The target is a bacterial RHS repeat protein.

Target sequence: MVPYPRGKSVSYGYDTNKGLRTSVTDAKNNTSTYSYDSMNRLSGLTQGEAAVGYTYTNDDLMGISHNGFTYGMTYDLFGHTLATKVNSTALSENTYDNSRSLLTRTEYGNGLTISYTYDVLDRVTEVKFRCSCTKLV

Starting binder sequence: SMEDLMKLYMEIVDDIEELIKLRKKLDEELNSGDIDEDKVEETAKKLMETLARIEKKFSKYQEMMKELNQ

Predicted structure:
Amino acid sequence: MVPYPRGKSVSYGYDTNKGLRTSVTDAKNNTSTYSYDSMNRLSGLTQGEAAVGYTYTNDDLMGISHNGFTYGMTYDLFGHTLATKVNSTALSENTYDNSRSLLTRTEYGNGLTISYTYDVLDRVTEVKFRCSCTKLV
Amino acid sequence: SMEDLMKLYMEIVDDIEELIKLRKKLDEELNSGDIDEDKVEETAKKLMETLARIEKKFSKYQEMMKELNQ
Repeated sequence: MVPYPRGKSVSYGYDTNKGLRTSVTDAKNNTSTYSYDSMNRLSGLTQGEAAVGYTYTNDDLMGISHNGFTYGMTYDLFGHTLATKVNSTALSENTYDNSRSLLTRTEYGNGLTISYTYDVLDRVTEVKFRCSCTKLV
Repeated sequence: SMEDLMKLYMEIVDDIEELIKLRKKLDEELNSGDIDEDKVEETAKKLMETLARIEKKFSKYQEMMKELNQ
């Protein structure tokens, strides 16, 4: 069953000065809102009671908040993700070959390490797992 | 099992990487001079779904860790 007749509208709100979209209301009258920081980067998104917040350092996403969870990220100078966390739990740390922009290793906070080997065309040729997980308990 | 915990942990990290990509994609779509409204809505939906997925997995991970530490 089609829940909406053809011709029912979705409406959009925009910032009059910058033309940035600030809202969407769908045909069921559910509204999402969008907010931006002083550099016009998405800083908030809401839908009903759900809300997502974003924080930045320079041009890189530093944090997300949603539903009482916080997510943290750090980056190298080339914008590659170095570390991630949820709440107070550090989840991962990455190592890169930055001359080729290739991920070579991920260390998970639970003690698992994954290493990647590549050929001359930047294709993965080996994935190696190592685990010291008993020491994280 | 320990394998289940490791898999769940890796899935959470992968979902966070997807979240980073989706946020960047949404920001680009919202700042486009020629906004494609259907793309914006699709990307926002995927982003919210990814957050919900991470939160479910992380809660399960914490539950399993509590049982291991008892």

All structures here are computed, and every gain, loss or preservation of binding is a prediction rather than a measurement.

## Mutant 1: positions 5, 37 and 55

The binder mutations L5→A, E37→L and E55→D together rank lower than the starting design, which remains the baseline. In helix 1, position 5 loses a marginal contact with target N110. In helix 2, leucine at 37 still touches target R21 but cannot form glutamate's salt bridge, and it leaves target Y12. Aspartate at 55 hydrogen-bonds to target H66, N67 and Y71 but no longer rests against F69. No one mutation can be assigned the loss.

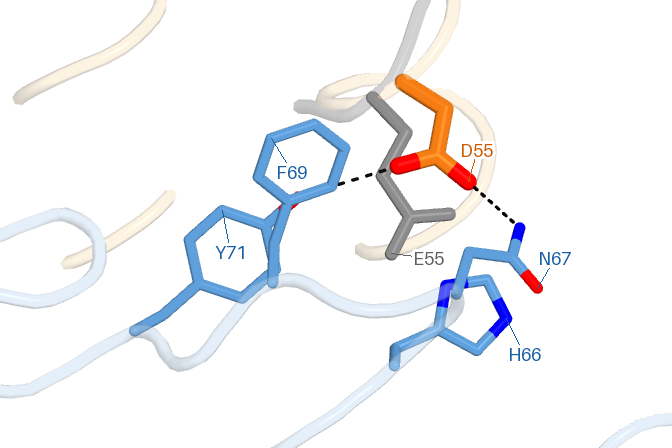
E55→D near target H66, N67, F69 and Y71, with the old side chain gray, the new one orange and target residues blue. These views use one predicted model apiece and draw its polar contacts as dashes; some don't hold up in repeat predictions, and the text doesn't count them.

## Mutant 2: position 47

L47→Y, in helix 2, is a far poorer predicted binder. The leucine only grazes target L45 and Y54, and with tyrosine there is no reliable model of the complex. A lightly used position is not necessarily a roomy one: the larger ring may simply not fit.

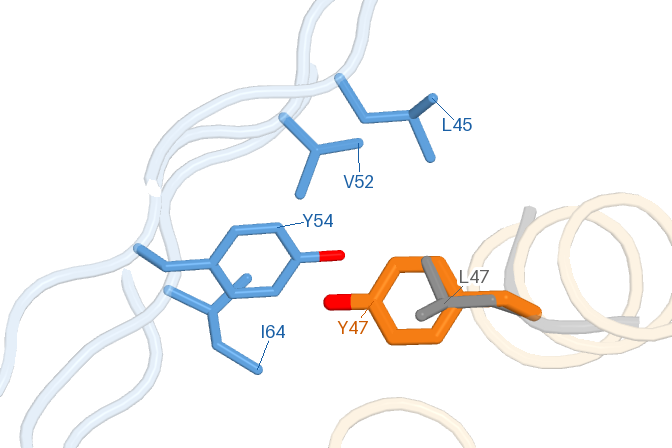
L47→Y laid onto the earlier design's pose, beside target L45, V52, Y54 and I64.

## Mutant 3: position 13

V13→I ranks higher and becomes the baseline. This helix 1 residue stays against target L91 and Y108, though it leaves S92, and the binder loses hydrogen bonds to target T81 and the A90 backbone. The contacts alone do not explain the gain. Isoleucine's extra carbon may fill the hydrophobic space more snugly.

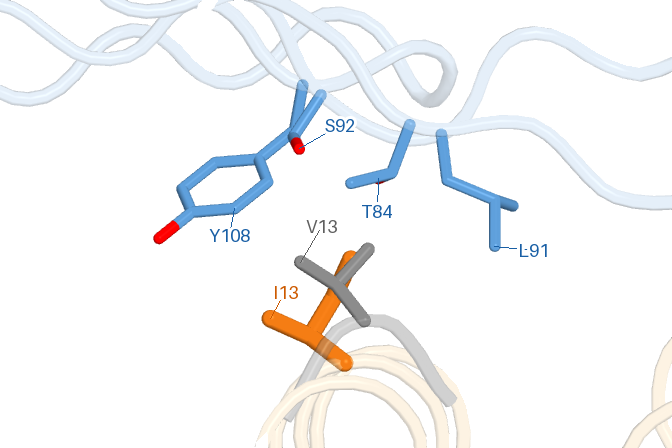
V13→I with target T84, L91, S92 and Y108.

## Mutant 4: position 54

I54→P leaves the ranking about the same, and the baseline stays. Proline takes over isoleucine's contact with target Y71. Elsewhere, binder M6 and I12 gain packing, while binder Y9 loses hydrogen bonds to the target backbone at L91 and G109. These shifts may offset each other. Proline usually disrupts a helix, so its tolerance within helix 2 deserves caution.

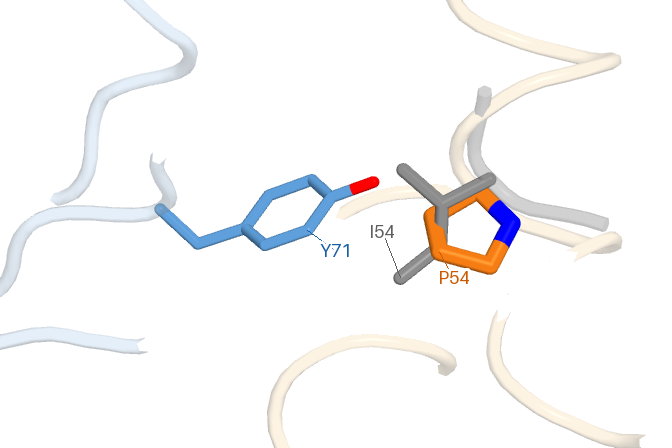
I54→P beside target Y71.

## Mutant 5: position 55

On its own, E55→D ranks far lower than the baseline. Both acids hydrogen-bond to target H66, N67 and Y71, but aspartate, one carbon shorter, loses the packing against F69. Binder L30 and F58 also lose contact with target L42 and T89, respectively. Reach may matter here, as may aspartate's weaker preference for helices. Keeping the same charge and hydrogen-bond partners is not enough.

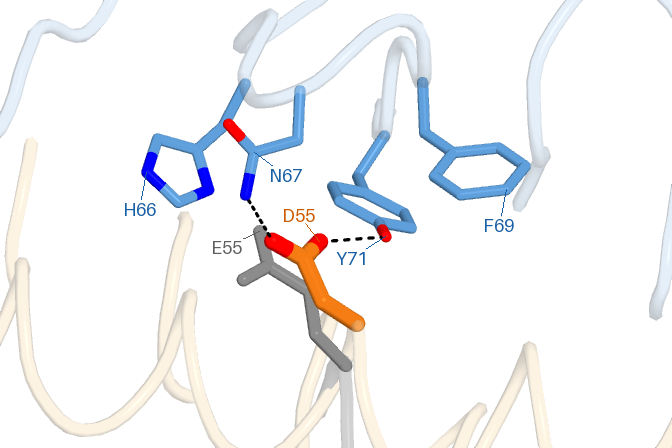
E55→D among target H66, N67, F69 and Y71.

## Mutant 6: position 51

With L51→A, the design is a much poorer predicted binder. The leucine extends from helix 2 to target V52, H66 and Y71, whereas the alanine mutant yields no trustworthy bound structure. A methyl group probably leaves too much of this space empty.

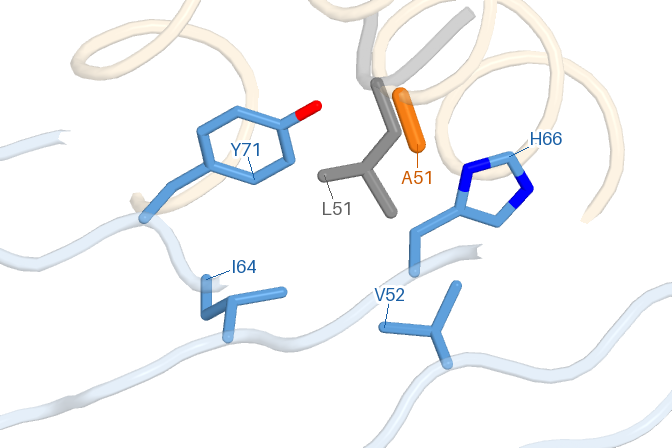
L51→A with target V52, I64, H66 and Y71.

## Mutant 7: position 19

L19→Q ranks lower. Leucine in helix 1 lies against target I64 and Y71, while glutamine only brushes Y54 and I64. The likely cost is placing a polar amide on a largely hydrophobic patch without a steady hydrogen bond to compensate.

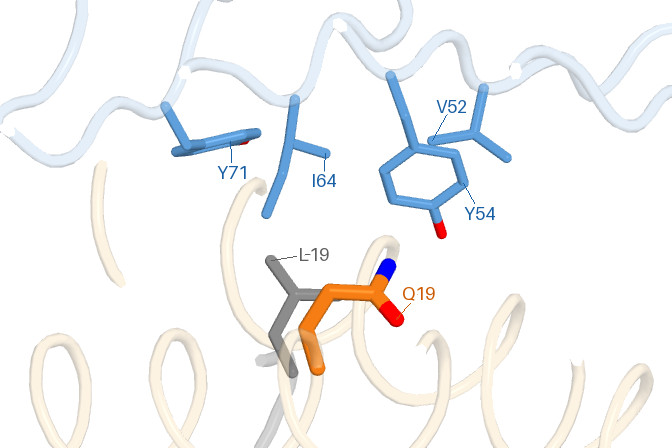
L19→Q near target V52, Y54, I64 and Y71.

## Mutant 8: positions 16, 51 and 55

Combining I16→V, L51→V and E55→Y produces no clear change in rank, so the baseline is kept. Valine at 16 holds target T84 and adds Y71, and valine at 51 keeps leucine's partners. Tyrosine at 55 gives up the hydrogen bonds but lies against target H66, N67 and F69.

This suggests that position 55 can work through packing and need not be acidic, although the mutations could be masking one another's effects.

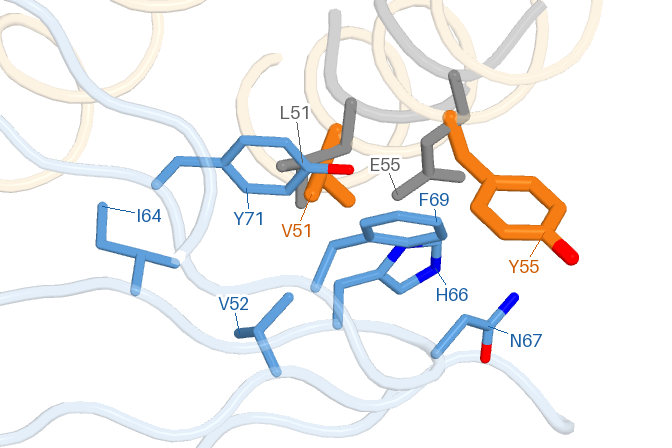
E55→Y and L51→V with target V52, I64, H66, N67, F69 and Y71.

## Mutant 9: position 44

A44→K is a better predicted binder and is carried forward as the baseline. Alanine in helix 2 touches only target L45. Lysine keeps that contact, lays its chain against target Y34, and hydrogen-bonds to S32, Y34 and Q47. It appears to suit the site because it combines a nonpolar stem with a tip that reaches polar groups on the target's strands.

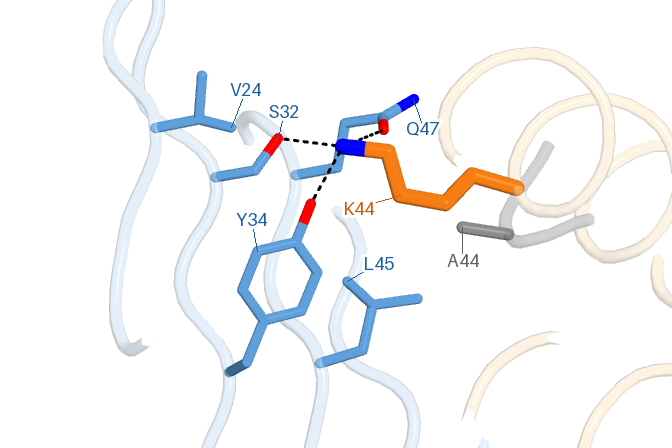
A44→K with target V24, S32, Y34, L45 and Q47.

## Mutant 10: position 56

K56→E ranks level with the baseline and is not kept. Neither side chain at this helix 2 position makes a lasting contact with the target, which probably explains why even a charge reversal matters so little.

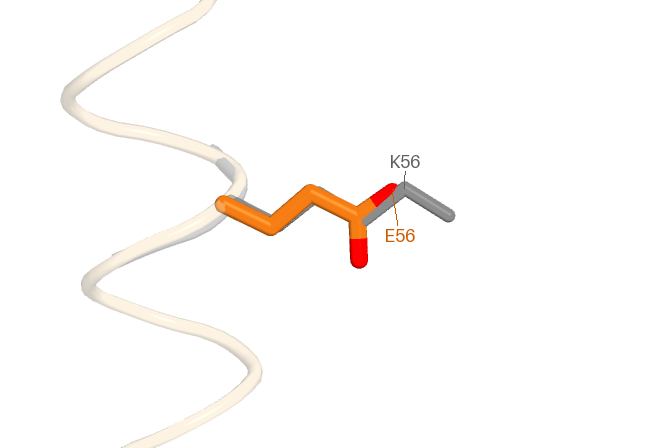
K56→E, with no target residue close enough to be drawn.

## Mutant 11: position 44

Next comes K44→R, which ranks lower. Arginine retains the contact with target L45 and the hydrogen bond to Q47, but loses S32 and Y34 altogether. Since the charge is unchanged, lysine's advantage probably lies in how its compact tip fits where a broad, flat guanidinium group does not.

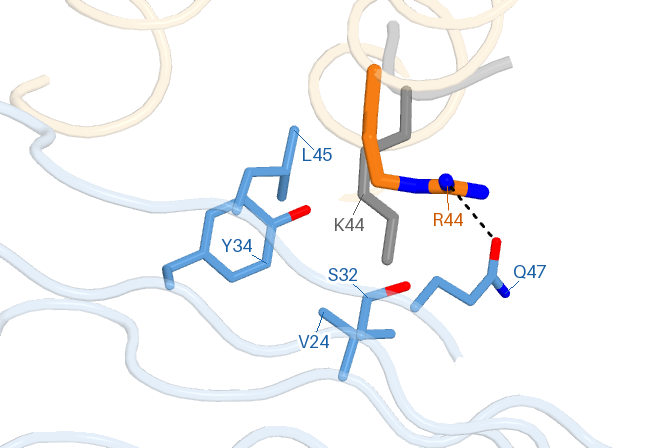
K44→R beside target V24, S32, Y34, L45 and Q47.

## Mutant 12: position 37

E37→M makes a poorer predicted binder. Methionine touches target Y12, R21 and V24, but glutamate's salt bridge to R21 is gone. Binder K44 also loses its hold on target Y34. The added packing seems not to repay these losses, which agrees with the lower rank of the mutant carrying E37→L.

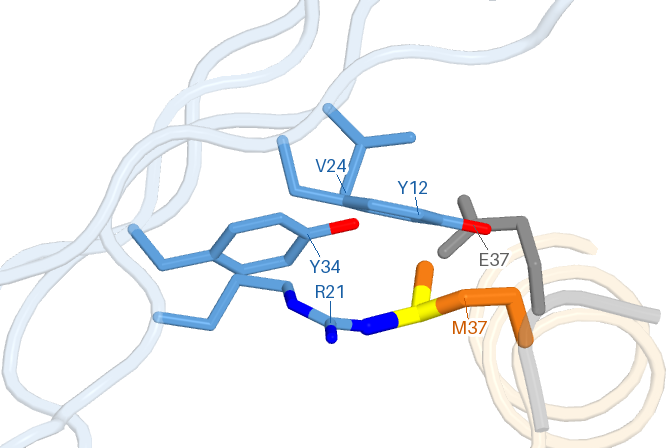
E37→M with target Y12, R21, V24 and Y34.

## Mutant 13: position 26

After L26→M the ranking is essentially unchanged, and the baseline keeps leucine. Both side chains extend from helix 1 to L42 in a target loop. This contact seems to accept either shape of medium-sized hydrophobic residue.

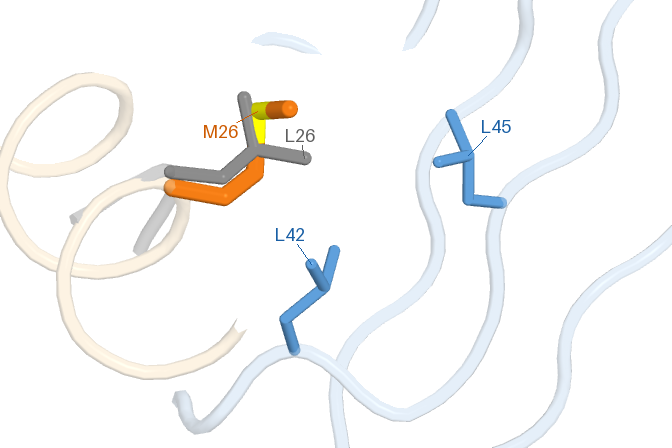
L26→M near target L42 and L45.

## Mutant 14: positions 17, 48 and 62

Together, E17→R, M48→R and Q62→I rank far below the baseline. Position 17 trades a faint contact with target T81 for packing against M73, and position 62 loses a faint contact with target T89. At 48, methionine covers target L45, A50 and V52, but arginine contacts only Q47. Binder E55 also loses target F69 and Y71.

Putting a charge on the hydrophobic patch under position 48 is a plausible cause, but that mutation is not tested alone.

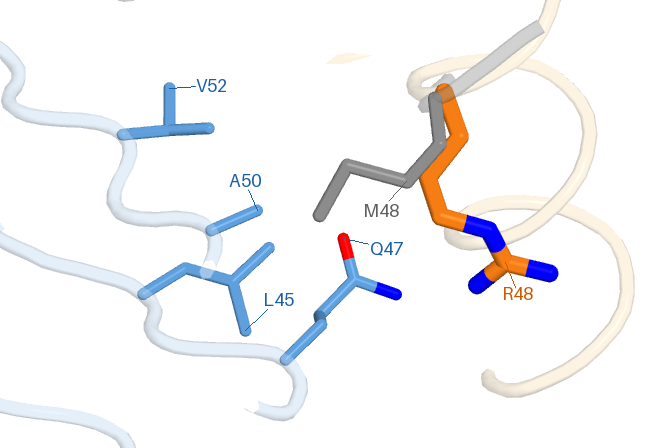
M48→R with target L45, Q47, A50 and V52.

## Mutant 15: positions 20, 23 and 58

I20→M, R23→G and F58→Y give a better predicted binder, which becomes the baseline. Isoleucine at 20 touches target L61 and M73. Methionine keeps both and spreads over M62, G63, I64 and G72. Glycine at 23 gives up arginine's packing against target Y54, Y56 and L61 and its hydrogen bond to Y56, but bonds to Y54 through its own backbone. In helix 2, tyrosine at 58 retains target V86 and leaves F69 and T89.

Target glycines leave room for a long, flexible side chain, and removing the arginine may let helix 1 settle closer. The credit nevertheless belongs to the set. Binder E55 loses target F69 here too, so that contact alone is unlikely to explain the cost of E55→D.

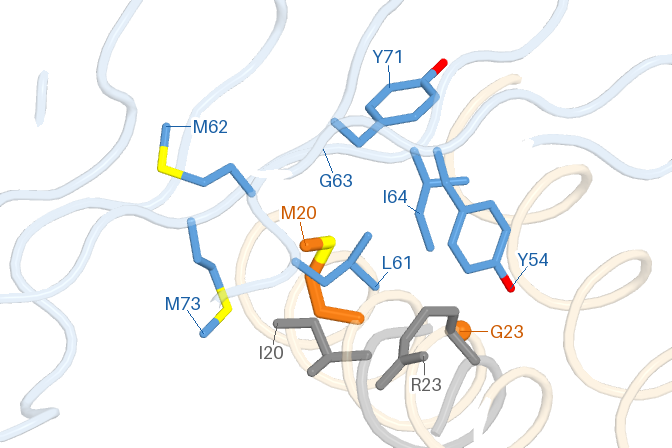
I20→M and R23→G with target Y54, L61, M62, G63, I64, Y71 and M73.

## Mutant 16: position 24

K24→R ranks much the same as the baseline and is left behind. Lysine in helix 1 only skims target L61, while arginine lies against it and hydrogen-bonds to target Y75. The new contacts bring no clear predicted benefit, perhaps because they compete with water and restrain a flexible side chain.

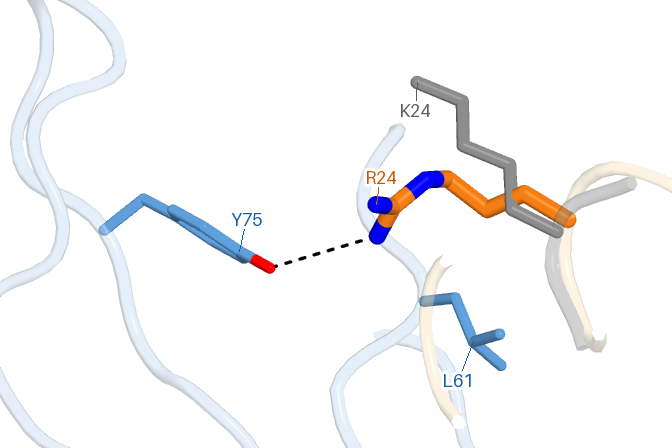
K24→R beside target L61 and Y75.

## Mutant 17: position 16

Introducing I16→S lowers the rank. Isoleucine in helix 1 sits against target Y71 and T84, whereas serine makes only glancing contact with these and V86. Binder E55 regains target F69 and Y71, but this does not make up the difference. Since valine is tolerated at 16 in an earlier combination, the site probably needs at least modest hydrophobic bulk.

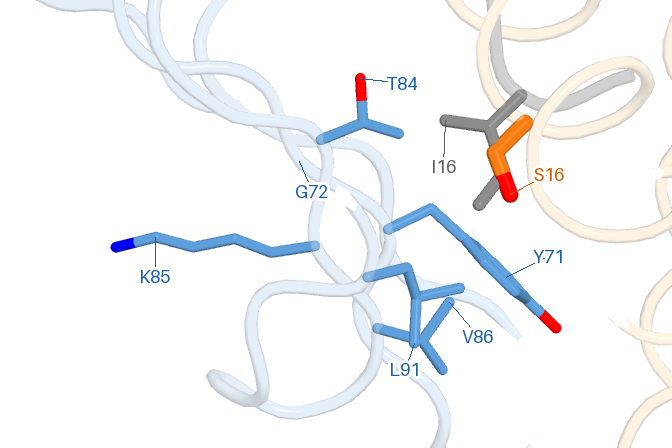
I16→S with target Y71, G72, T84, K85, V86 and L91.

## Mutant 18: positions 23, 37 and 61

The combination of G23→Q, E37→Y and Y61→H is a poorer predicted binder. Glutamine at 23 hydrogen-bonds to target Y54 and packs against Y54, L61 and I64, but neighbouring binder M20 loses target M62 and G63. Tyrosine at 37 leaves target Y12 and forfeits the R21 salt bridge. Histidine at 61 drops a slight contact with target N110. Either crowding at 23 or the missing charge at 37 could account for the result.

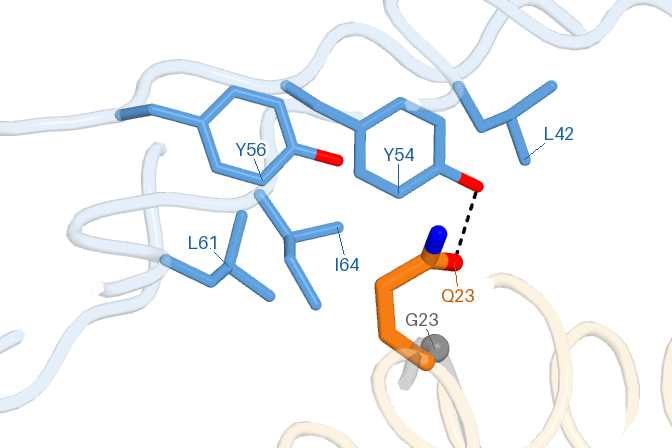
G23→Q near target L42, Y54, Y56, L61 and I64.

## Mutant 19: position 65

M65→K neither raises nor lowers the rank appreciably, and the baseline stands. Methionine, late in helix 2, has no stable target contact. Lysine reaches target L136 and V137 and hydrogen-bonds to the V137 backbone. These residues end the target chain shown and may be too mobile to offer much grip.

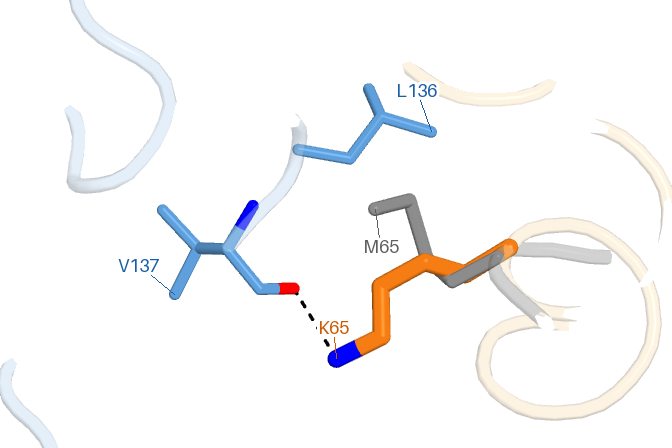
M65→K with target L136 and V137.

## The final design and the target's preferences

The best design is mutant 15, which carries V13→I, I20→M, R23→G, A44→K and F58→Y. It ranks far higher than the starting design, and its interface is predicted with confidence.

Final binder sequence: SMEDLMKLYMEIIDDIEELMKLGKKLDEELNSGDIDEDKVEETKKKLMETLARIEKKYSKYQEMMKELNQ

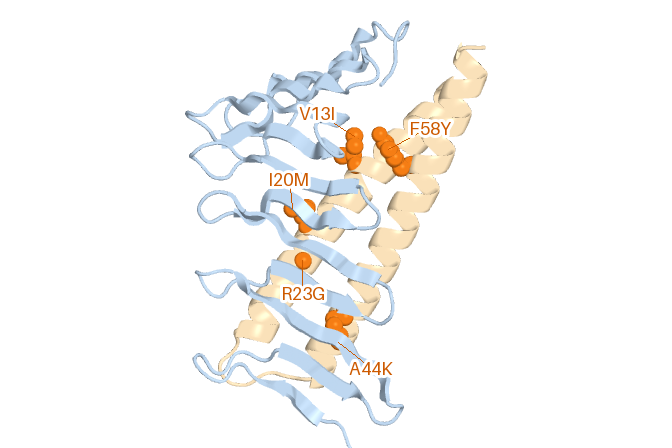
The final complex, with the target pale blue, the binder pale orange and side chains that differ from the start shown as orange spheres.

The predictions favor a hydrophobic face laid across the target's strands. On binder helix 1, this means isoleucine at 13 against target L91 and Y108, nonpolar residues at 16 and 19 around target Y71, and leucine or methionine at 26 against target L42. Methionine at 20 is favored as part of a set with glycine at 23 and tyrosine at 58. On helix 2, position 51 appears to need more bulk than alanine, and leucine at 47 and methionine at 48 cover target V52. Binder M6, Y9 and M10 also gather around target Y108, though they are never mutated.

The favored polar contacts are specific: lysine at binder 44 for target S32 and Y34, and glutamate at binder 37 for target R21. Binder 55 does best with a side chain long enough to lie against the target near H66 and N67, either glutamate or possibly tyrosine.

The predictions argue against tyrosine at binder 47, alanine at 51, aspartate at 55, serine at 16, glutamine at 19, arginine at 44 and uncharged replacements at 37. Arginine at 48 is suspect as well. Extra contacts from positions 24 and 65, like a charge reversal at 56, make little difference to predicted binding.